The target is the bacterial UPF0102 protein HRbin29_01455: MVTGRQRLGAFAERVARHFLEARGYRFIEANVRLSPGEIDLVMRDGDEVVAVEVRARRDAEGAAAESVGRRKLQRLWRCAAAYAEARGVPLERMRVELVAVELSARGRVERVEHFTALEIPDEDPAAW

The starting antibody Fv, numbered sequentially along each chain (H: for heavy, L: for light, target residues unprefixed): VH: QVQLQQSGPEDVKPGASVKISCKASGYSVSDEDYAWNWVKQSPGKGLEWLAHIHSFGFTNYNPSLKSRATLTVDKSSSTVYLELRSLTSEDSSVYYCARRDIGYDDKGMDYWGQGTTVTVSS VL: DIVMTQTPSSLPVSLGDQASISCRSSQSLYELLNQTYVEWYLQKPGQSPKLLIYKVSNRASGVPDRFSGSGSGTDFTLKISRVEAEDLGIYYCFQSQSSPYTFGAGTKLELK

Modelled complex:
């Protein structure tokens, strides 16, 4: 059974994918399950593979990209590293990015914010 | 069977603007898996990719057109537009629209319009 | 910008000849996850370009098997095993991997 929040997440992922494709990225796969967690979108940008976190909010819920805390960023990078290992991508060709999709109450796209090249958290850069 | 029909030839003066249309037909449904591209061919020269527009209105422009071009899409008429502003003689060319399948198997620009000739002369 | 250098600029042939067209990119087009975005287009006289090959070696729908593409890194090749009259025109390579996307200057396939 698909819920309203699941439909919102799926729609936001399609919007983010098309936004990135317009900017020259290529779609690889979506909703990739890995041991540390899930990657919403995996995209190609030239010679690099980009693990993309997609965030969405409807008008009454607050900012979609309100914060990406240190712990969330660490988790995203662990997923990117797991993806790289599973697919044979050199880690130096991996990036992590965030796309925040803001929707109106009726579900129209109001704004898309793109946060590029999020840094690896200091805590474990050598573990990669 | 997809067909792309472009607007007719344009004769304009330097500094003017033009708006070229590209109407898709045989397209069964508003489909999120296509991008519409514009390609320029100057007299006696090759092809230059100019820009593309995706289903939600997201665009990417060749820096060579920075600030002078605007792409729009009208889904109700299945029409894509290229507006070029501040034209010079360097803009005299044939302009093609082309559809690109960007679904799960991107196959390049598989359908092309017939081209629109723009002539910029004083 | 990635420059795509095509050679030769003109290729005179007789019908039935094998033809080979080279395209070299100014930067390596890295094969990531077994994919490189190089395409070939044919523009016949008085016509719009038509897609022949995508992702280096895949023939577009309706393209005869006498056309083949190959290559990696900086070097890409289009081959026609037996040229037919309908194959005459200008061939363009195209990279759609790194924006802005770029065409080669073209190769005119023409009768001797």
């Amino acid at each position: 059974m698909v819920t309203g929040r699941q439909r919102l997440g799926a729609f936001a992922e399609r919007v983010a994918r098309h936004f990135l494709e317009a900017r020259g990225y290529r779609f690889i796969e979506a909703n990739v399950r890995l041991s540390p967690g899930e990657i919403d979108l995996v995209m190609r940008d030239g010679d690099e593979v980009v693990a993309v976190e997609v965030r969405a909010r409807r008008d009454a819920e607050g900012a979609a990209a309100e914060s990406v805390g240190r712990r969330k960023l660490q988790r995203l990078w662990r997923c990117a590293a797991a993806y790289a290992e599973a697919r044979g991508v050199p880690l130096e060709r991996m990036r992590v990015e965030l796309v925040a999709v803001e929707l109106s109450a009726r579900g129209r796209v109001e704004r898309v914010e793109h946060f590029t090249a999020l840094e690896i958290p200091d805590e474990d850069p050598a573990a990669w | 069977q997809v067909q792309l029909q472009q607007s007719g030839p344009e004769d304009v003066k330097p500094g003017a603007s033009v708006k070229i249309s590209c109407k898709a037909s045989g397209y069964s449904v508003s489909d999120e898996d296509y991008a519409w591209n514009w390609v320029k061919q100057s007299p006696g020269k090759g092809l230059e990719w100019l820009a593309h527009i995706h289903s939600f209105g997201f665009t990417n422009y060749n820096p060579s057109l920075k600030s002078r071009a605007t792409l729009t899409v009208d889904k109700s008429s299945s029409t894509v537009y290229l507006e070029l502003r501040s034209l010079t003689s360097e803009d005299s060319s044939v302009y093609y629209c082309a559809r690109r399948d960007i679904g799960y198997d991107d196959k390049g620009m598989d359908y092309w319009g017939q081209g629109t000739t723009v002539t910029v002369s004083s | 910008d990635i420059v795509m250098t095509q050679t030769p600029s003109s290729l005179p042939v007789s019908l039935g000849d094998q033809a080979s067209i080279s395209c070299r990119s100014s930067q390596s087009l890295y094969e990531l996850l077994n994919q490189t975005y190089v395409e070939w287009y044919l523009q016949k006289p008085g016509q719009s370009p038509k897609l022949l090959i995508y992702k280096v070696s895949n023939r577009a729908s309706g393209v005869p098997d006498r056309f083949s593409g190959s290559g990696s890194g900086t070097d890409f090749t289009l081959k026609i095993s037996r040229v037919e009259a309908e194959d005459l025109g200008i061939y363009y390579c195209f990279q759609s991997q790194s924006s802005p996307y770029t065409f080669g200057a073209g190769t005119k396939l023409e009768l001797k």

All structures and all gains or losses in binding were computed, and none was checked by experiment.

## Design 1

H:H54M, L:Y30F and L:Q97D together were predicted to bind better than the start, and this design became the parent for further mutations. In CDR-L3, L:D97 traded the glutamine's hydrogen bonds with R44 and D47 for a salt bridge and backbone hydrogen bond to R44. L:F30 in CDR-L1 lay against R44, D47 and V49, while H:M54 in CDR-H2 gave up a hydrogen bond to A22 and added packing on H18. Charge pairing and nonpolar contact may both have helped.

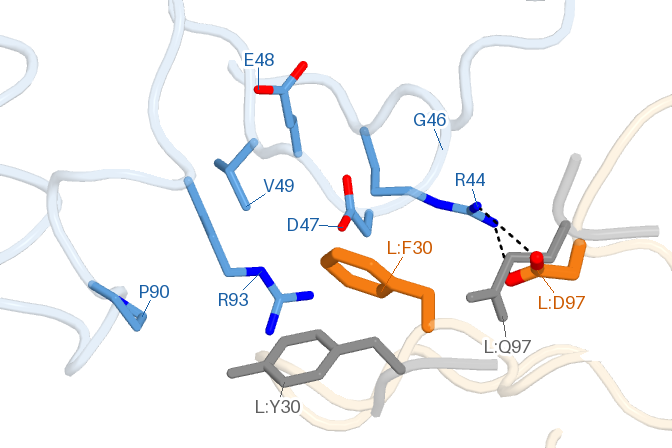
L:Y30F and L:Q97D near R44, D47 and V49, with old side chains gray, new ones orange and target residues blue. Here and below, any dashes link polar atoms that lie close in one sampled model; the text counts only contacts that most of the models share.

## Design 2

Combining L:F30Q, L:L32K and L:D97K was predicted to diminish binding sharply. No reliable pose emerged, so any explanation rests on the parent, where L:L32 touched P90 and R93, and L:D97 paired with R44. Lysines there would probably face repulsion from both arginines.

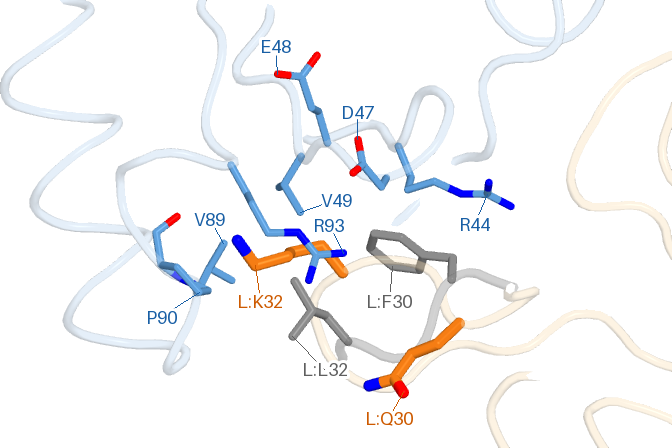
L:L32K and L:F30Q laid onto the parent's pose, near R44, D47, P90 and R93.

## Design 3

With H:Y104I, L:F30Y and L:E31D, the antibody was predicted to bind worse. H:I104 in CDR-H3 only grazed F27, where the tyrosine had packed. L:Y30 kept D47 but lost R44 and V49, and L:D31 lacked the glutamate's salt bridge to R93. The added hydroxyl at L:30 may have suited that partly nonpolar patch poorly.

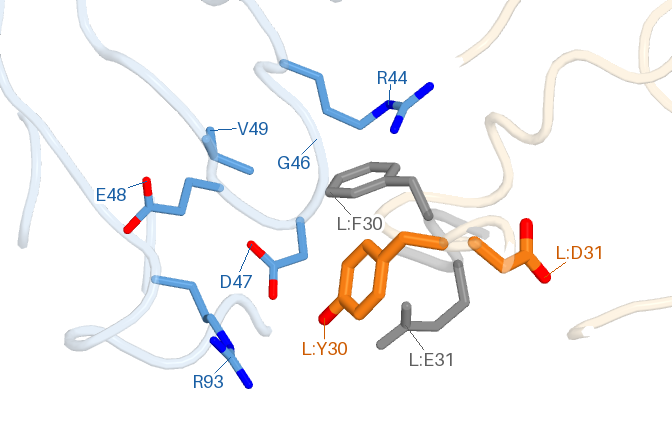
L:F30Y and L:E31D beside R44, D47, V49 and R93.

## Design 4

H:W36H, H:Y104S and L:E31D were predicted to boost binding, giving a new parent. This time L:D31 held the R93 salt bridge, so aspartate could reach it after all. H:S104 abandoned F27, and H:36 in CDR-H1 had no lasting target contact before or after. Nearby, H:S55 met H18 and H:N60 hydrogen-bonded to the A22 backbone, but other packing was lost, and the contacts did not clearly explain the gain.

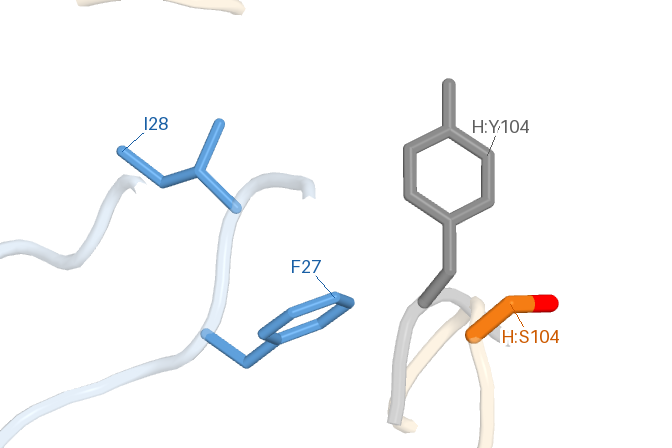
H:Y104S near F27 and I28.

## Design 5

The design carrying H:E32S, H:H52Y and L:F30L was predicted to bind far worse, and no trustworthy complex could be modelled. In the parent, H:E32 formed a salt bridge with R14, which serine cannot do. Tyrosine may also have crowded the spot where H:H52 met A22, and leucine lacked the flat ring of L:F30.

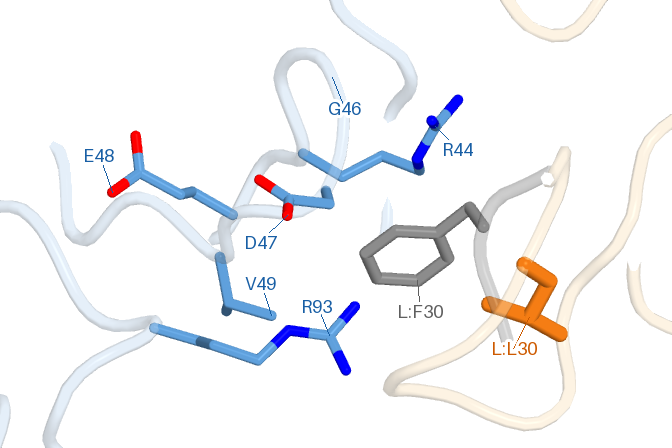
L:F30L placed on the parent's pose, near R44, D47 and V49.

## Design 6

Binding was predicted to diminish with L:L32I, L:Q35W and L:S96T. L:I32 touched V49 instead of V89, P90 and R93. L:W35 gained I28 and a backbone hydrogen bond to R44, and L:T96 still bonded to R26. However, L:D31 lost its salt bridge and L:D97 its backbone bond to R44, suggesting that a rearranged CDR-L1 cost more than it gained.

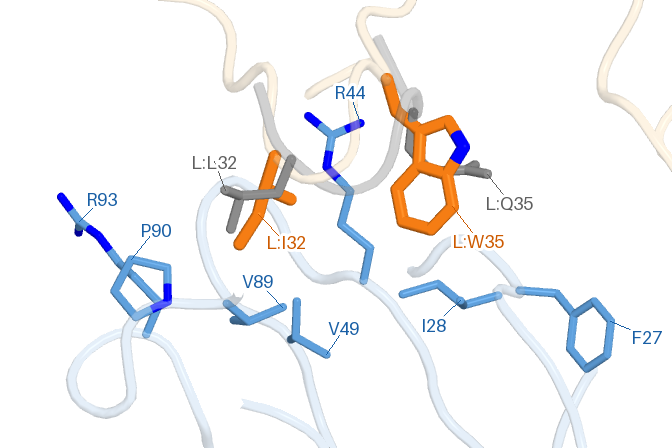
L:L32I and L:Q35W among I28, R44, V49, V89 and R93.

## Design 7

Three CDR-H2 mutations, H:H52T, H:F58V and H:N60Q, were predicted to make the antibody bind worse. H:F58 had covered V15, H18, F19 and V112, a largely hydrophobic surface that valine scarcely reached. H:T52 lost contact with A22, and H:Q60 touched it without the asparagine's hydrogen bond. Losing the aromatic ring was a plausible cause, though it was not tested alone.

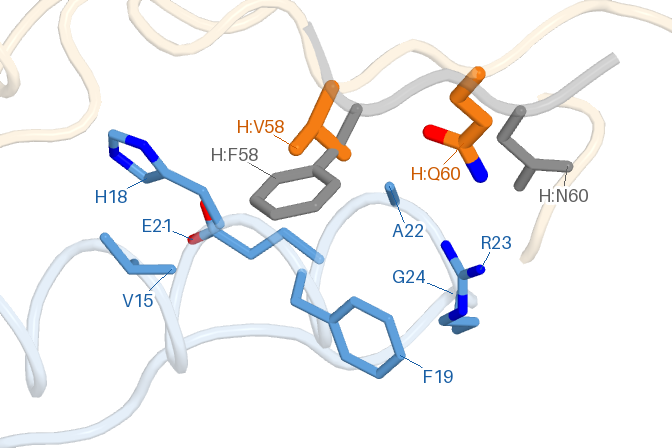
H:F58V and H:N60Q along V15, H18, F19 and A22.

## Design 8

L:D31Q, L:L33S and L:Y37F were predicted to diminish binding greatly. L:L33 had nestled against I28, R87 and V89, whereas the small, polar serine made no lasting contact. Neutral L:Q31 lost the R93 salt bridge, while L:F37 still lay on R26. Emptying the hydrophobic site at L:33 probably contributed.

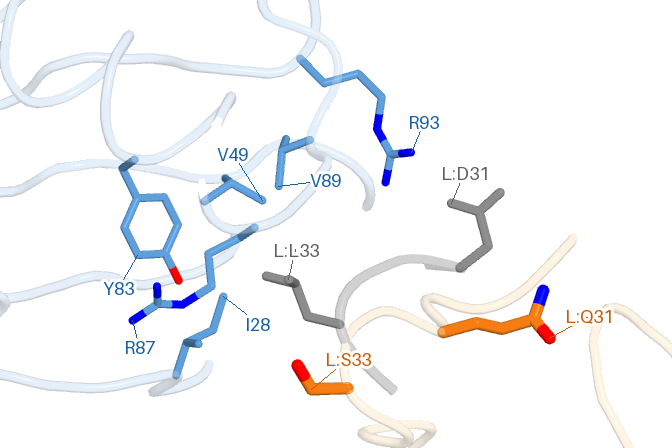
L:L33S and L:D31Q near I28, R87, V89 and R93.

## Design 9

The antibody was predicted to bind worse with H:F56L, H:R100T and L:L33F. Two changes looked helpful: L:F33 added Y83 to the leucine's contacts, and H:T100 removed a positive charge close to R26. But H:L56 no longer reached F11, and H:G103 lost its backbone hydrogen bond to R17. Those losses along the target's helix may have outweighed the gains.

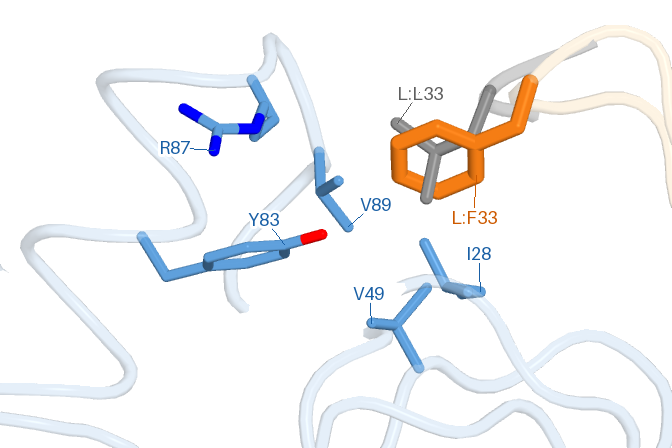
L:L33F against I28, Y83, R87 and V89.

## Design 10

H:S55P alone was predicted to boost binding, and it was carried into the next parent. Proline rested on H18 as serine had, and neighboring H:F56 gained contact with R14. Because proline restricts the backbone, it may have steadied CDR-H2 in a shape that fits the helix.

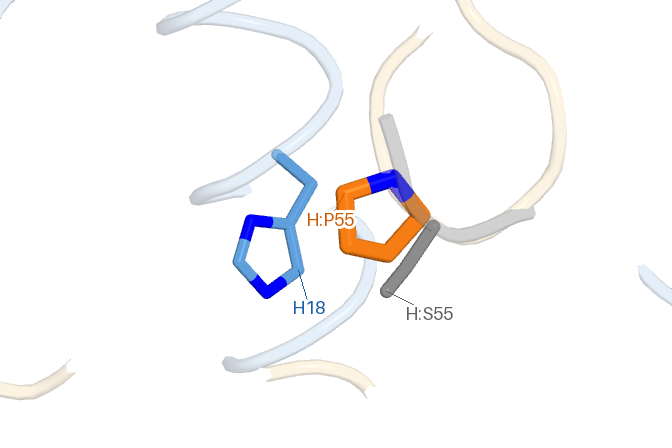
H:S55P beside H18.

## Design 11

Adding H:E32D, L:F30V and L:L32Y was predicted to diminish binding. H:D32 kept the R14 salt bridge and gained a backbone hydrogen bond to H18, but stopped packing on R14. The smaller L:V30 touched G46 and D47, leaving R44 and V49, while L:Y32 exchanged P90 for D47. The L:D31 salt bridge also disappeared, so CDR-L1 probably sat less well overall.

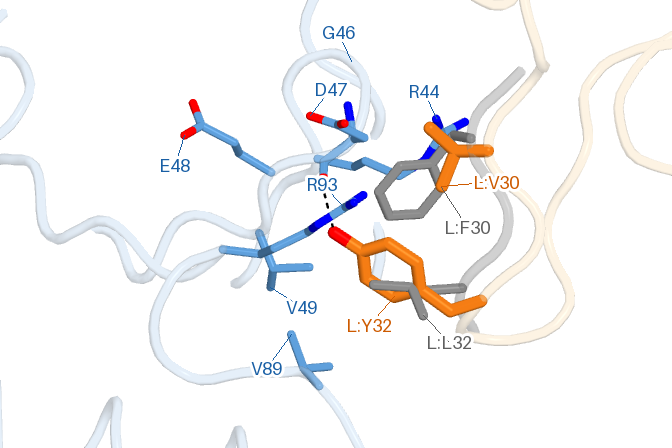
L:L32Y and L:F30V around R44, G46, D47, V49 and R93.

## Design 12

H:F58R with H:I102Q was predicted to bind much worse. The pose shifted, and H:R58 paired with D45 instead of covering the hydrophobic surface around V15 and F19. H:Q102 lost the backbone hydrogen bond to R17, and H:E32 parted from R14. A new salt bridge apparently could not replace the original grip on the helix.

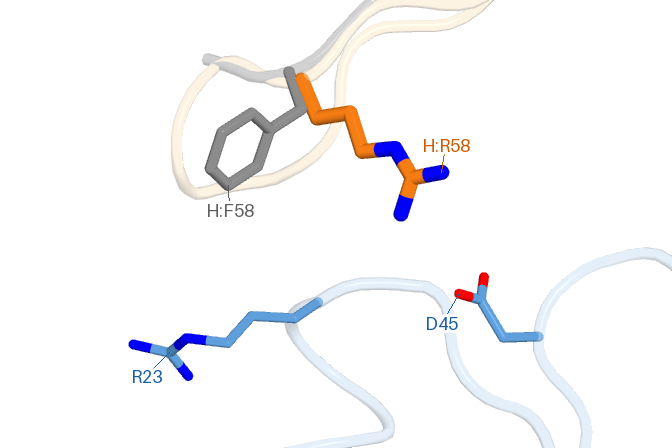
H:F58R near R23 and D45, with the parent laid onto the new pose.

## Design 13

L:L33W and L:D97G were predicted to bind better, and the pair joined the parent. L:W33 packed against I28, V49 and V89 and hydrogen-bonded to the R87 backbone. Tryptophan plausibly suited this site by combining a broad hydrophobic face with a ring NH donor, although glycine may share the credit. L:G97 gave up the R44 salt bridge and L:D31 lost its own with R93, so neither appeared essential.

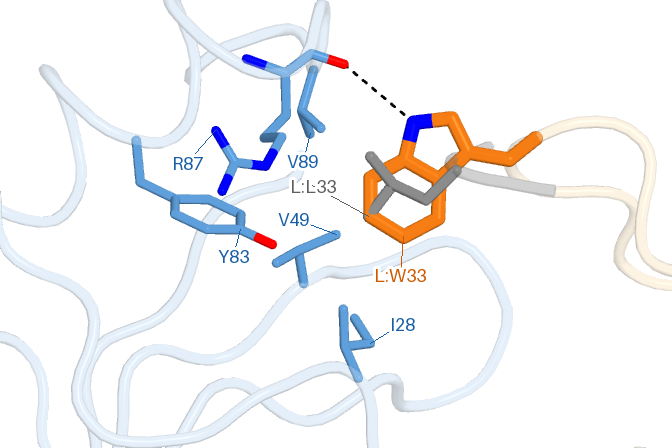
L:L33W among I28, V49, R87 and V89.

## Design 14

Together, H:M54N, H:N60R and L:Q35Y were predicted to diminish binding steeply. H:N54 left E21 and A22 for H18, and H:P55 lost its contact there. H:R60 moved its hydrogen bond from the A22 backbone to that of R23, while L:Y35 lost the backbone bond to R44. The new bonds may have come at the expense of a snug fit around A22.

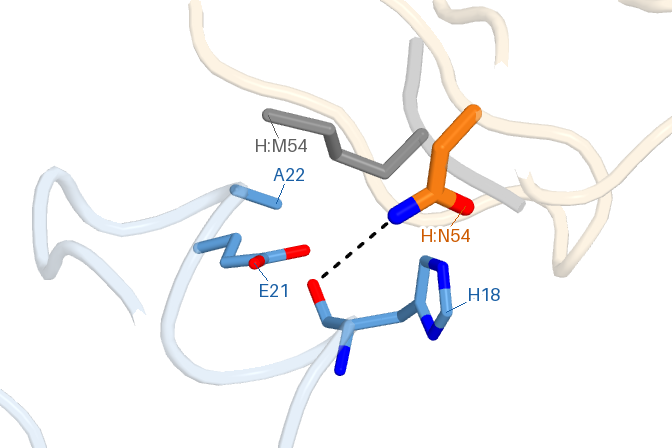
H:M54N near H18, E21 and A22.

## Design 15

The combination of H:D106W and L:Y37F was predicted to bind worse. Both residues faced R26. L:F37 packed on it as tyrosine had, but H:W106 replaced a salt bridge with packing alone, which suggested that this arginine was better served by an acidic partner.

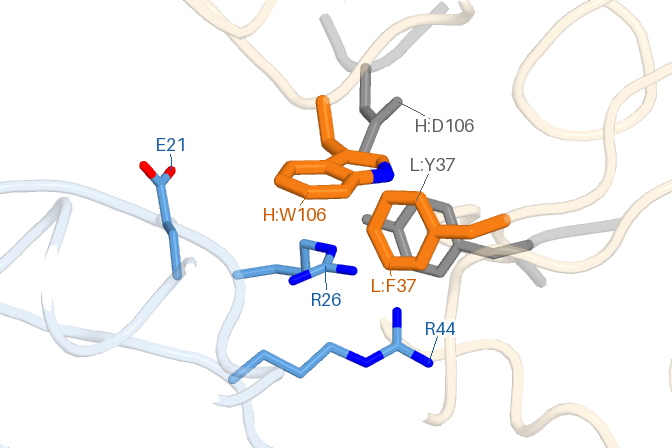
L:Y37F and H:D106W near E21, R26 and R44.

## Design 16

H:T59I, L:D31N and L:Q35F were predicted to bind considerably worse. H:59 only brushed A22 either way, and L:F35 kept the backbone hydrogen bond to R44. L:N31 removed a negative charge near D47 but lost the backbone bond to it, and L:L32 let go of R44. Disturbing the loop's backbone contacts may have mattered more than relieving repulsion.

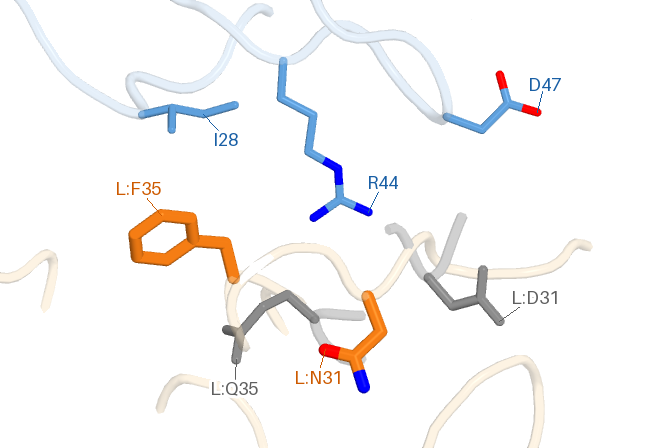
L:D31N and L:Q35F near I28, R44 and D47.

## What the predictions favor

Design 13 was the best overall, predicted to bind far better than the start, with a confidently modelled interface. It carried H:W36H, H:H54M, H:S55P, H:Y104S, L:Y30F, L:E31D, L:L33W and L:Q97G: VH: QVQLQQSGPEDVKPGASVKISCKASGYSVSDEDYAHNWVKQSPGKGLEWLAHIMPFGFTNYNPSLKSRATLTVDKSSSTVYLELRSLTSEDSSVYYCARRDIGSDDKGMDYWGQGTTVTVSS VL: DIVMTQTPSSLPVSLGDQASISCRSSQSLFDLWNQTYVEWYLQKPGQSPKLLIYKVSNRASGVPDRFSGSGSGTDFTLKISRVEAEDLGIYYCFQSGSSPYTFGAGTKLELK

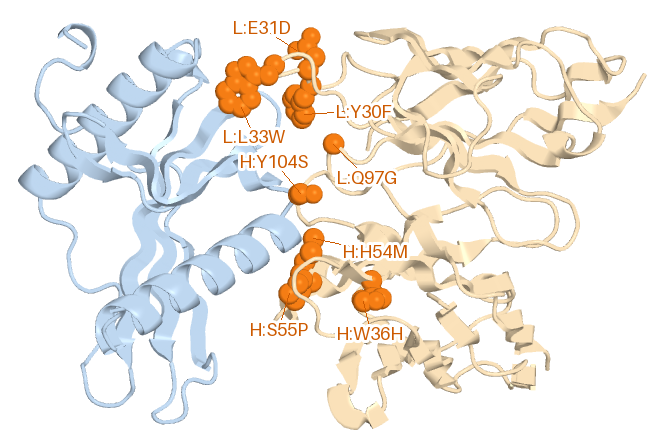
The final complex, with the target pale blue, the binder pale orange and side chains that differ from the start as orange spheres.

Along the helix from F11 to A22, the predictions favored aromatic rings at H:56 and H:58, methionine at H:54 and proline at H:55, the only mutation tested alone. H:H52 and H:N60 supplied hydrogen bonds to the A22 backbone, and the backbones of H:I102 and H:G103 held R17. Acidic H:E32 and H:D106 paired with R14 and R26, the latter also held by L:Y37 and L:S96.

In CDR-L1, they favored tryptophan at L:33 against I28, V49 and V89, and phenylalanine at L:30. L:D31, L:L32 and L:Q35 provided backbone hydrogen bonds to R44 and D47.

The changes to avoid, each seen only alongside other mutations, were shrinking H:F56, H:F58 or L:33, removing the acids at H:32, H:106 or L:31, placing aromatics at L:35, and introducing positive charge near this arginine-rich surface.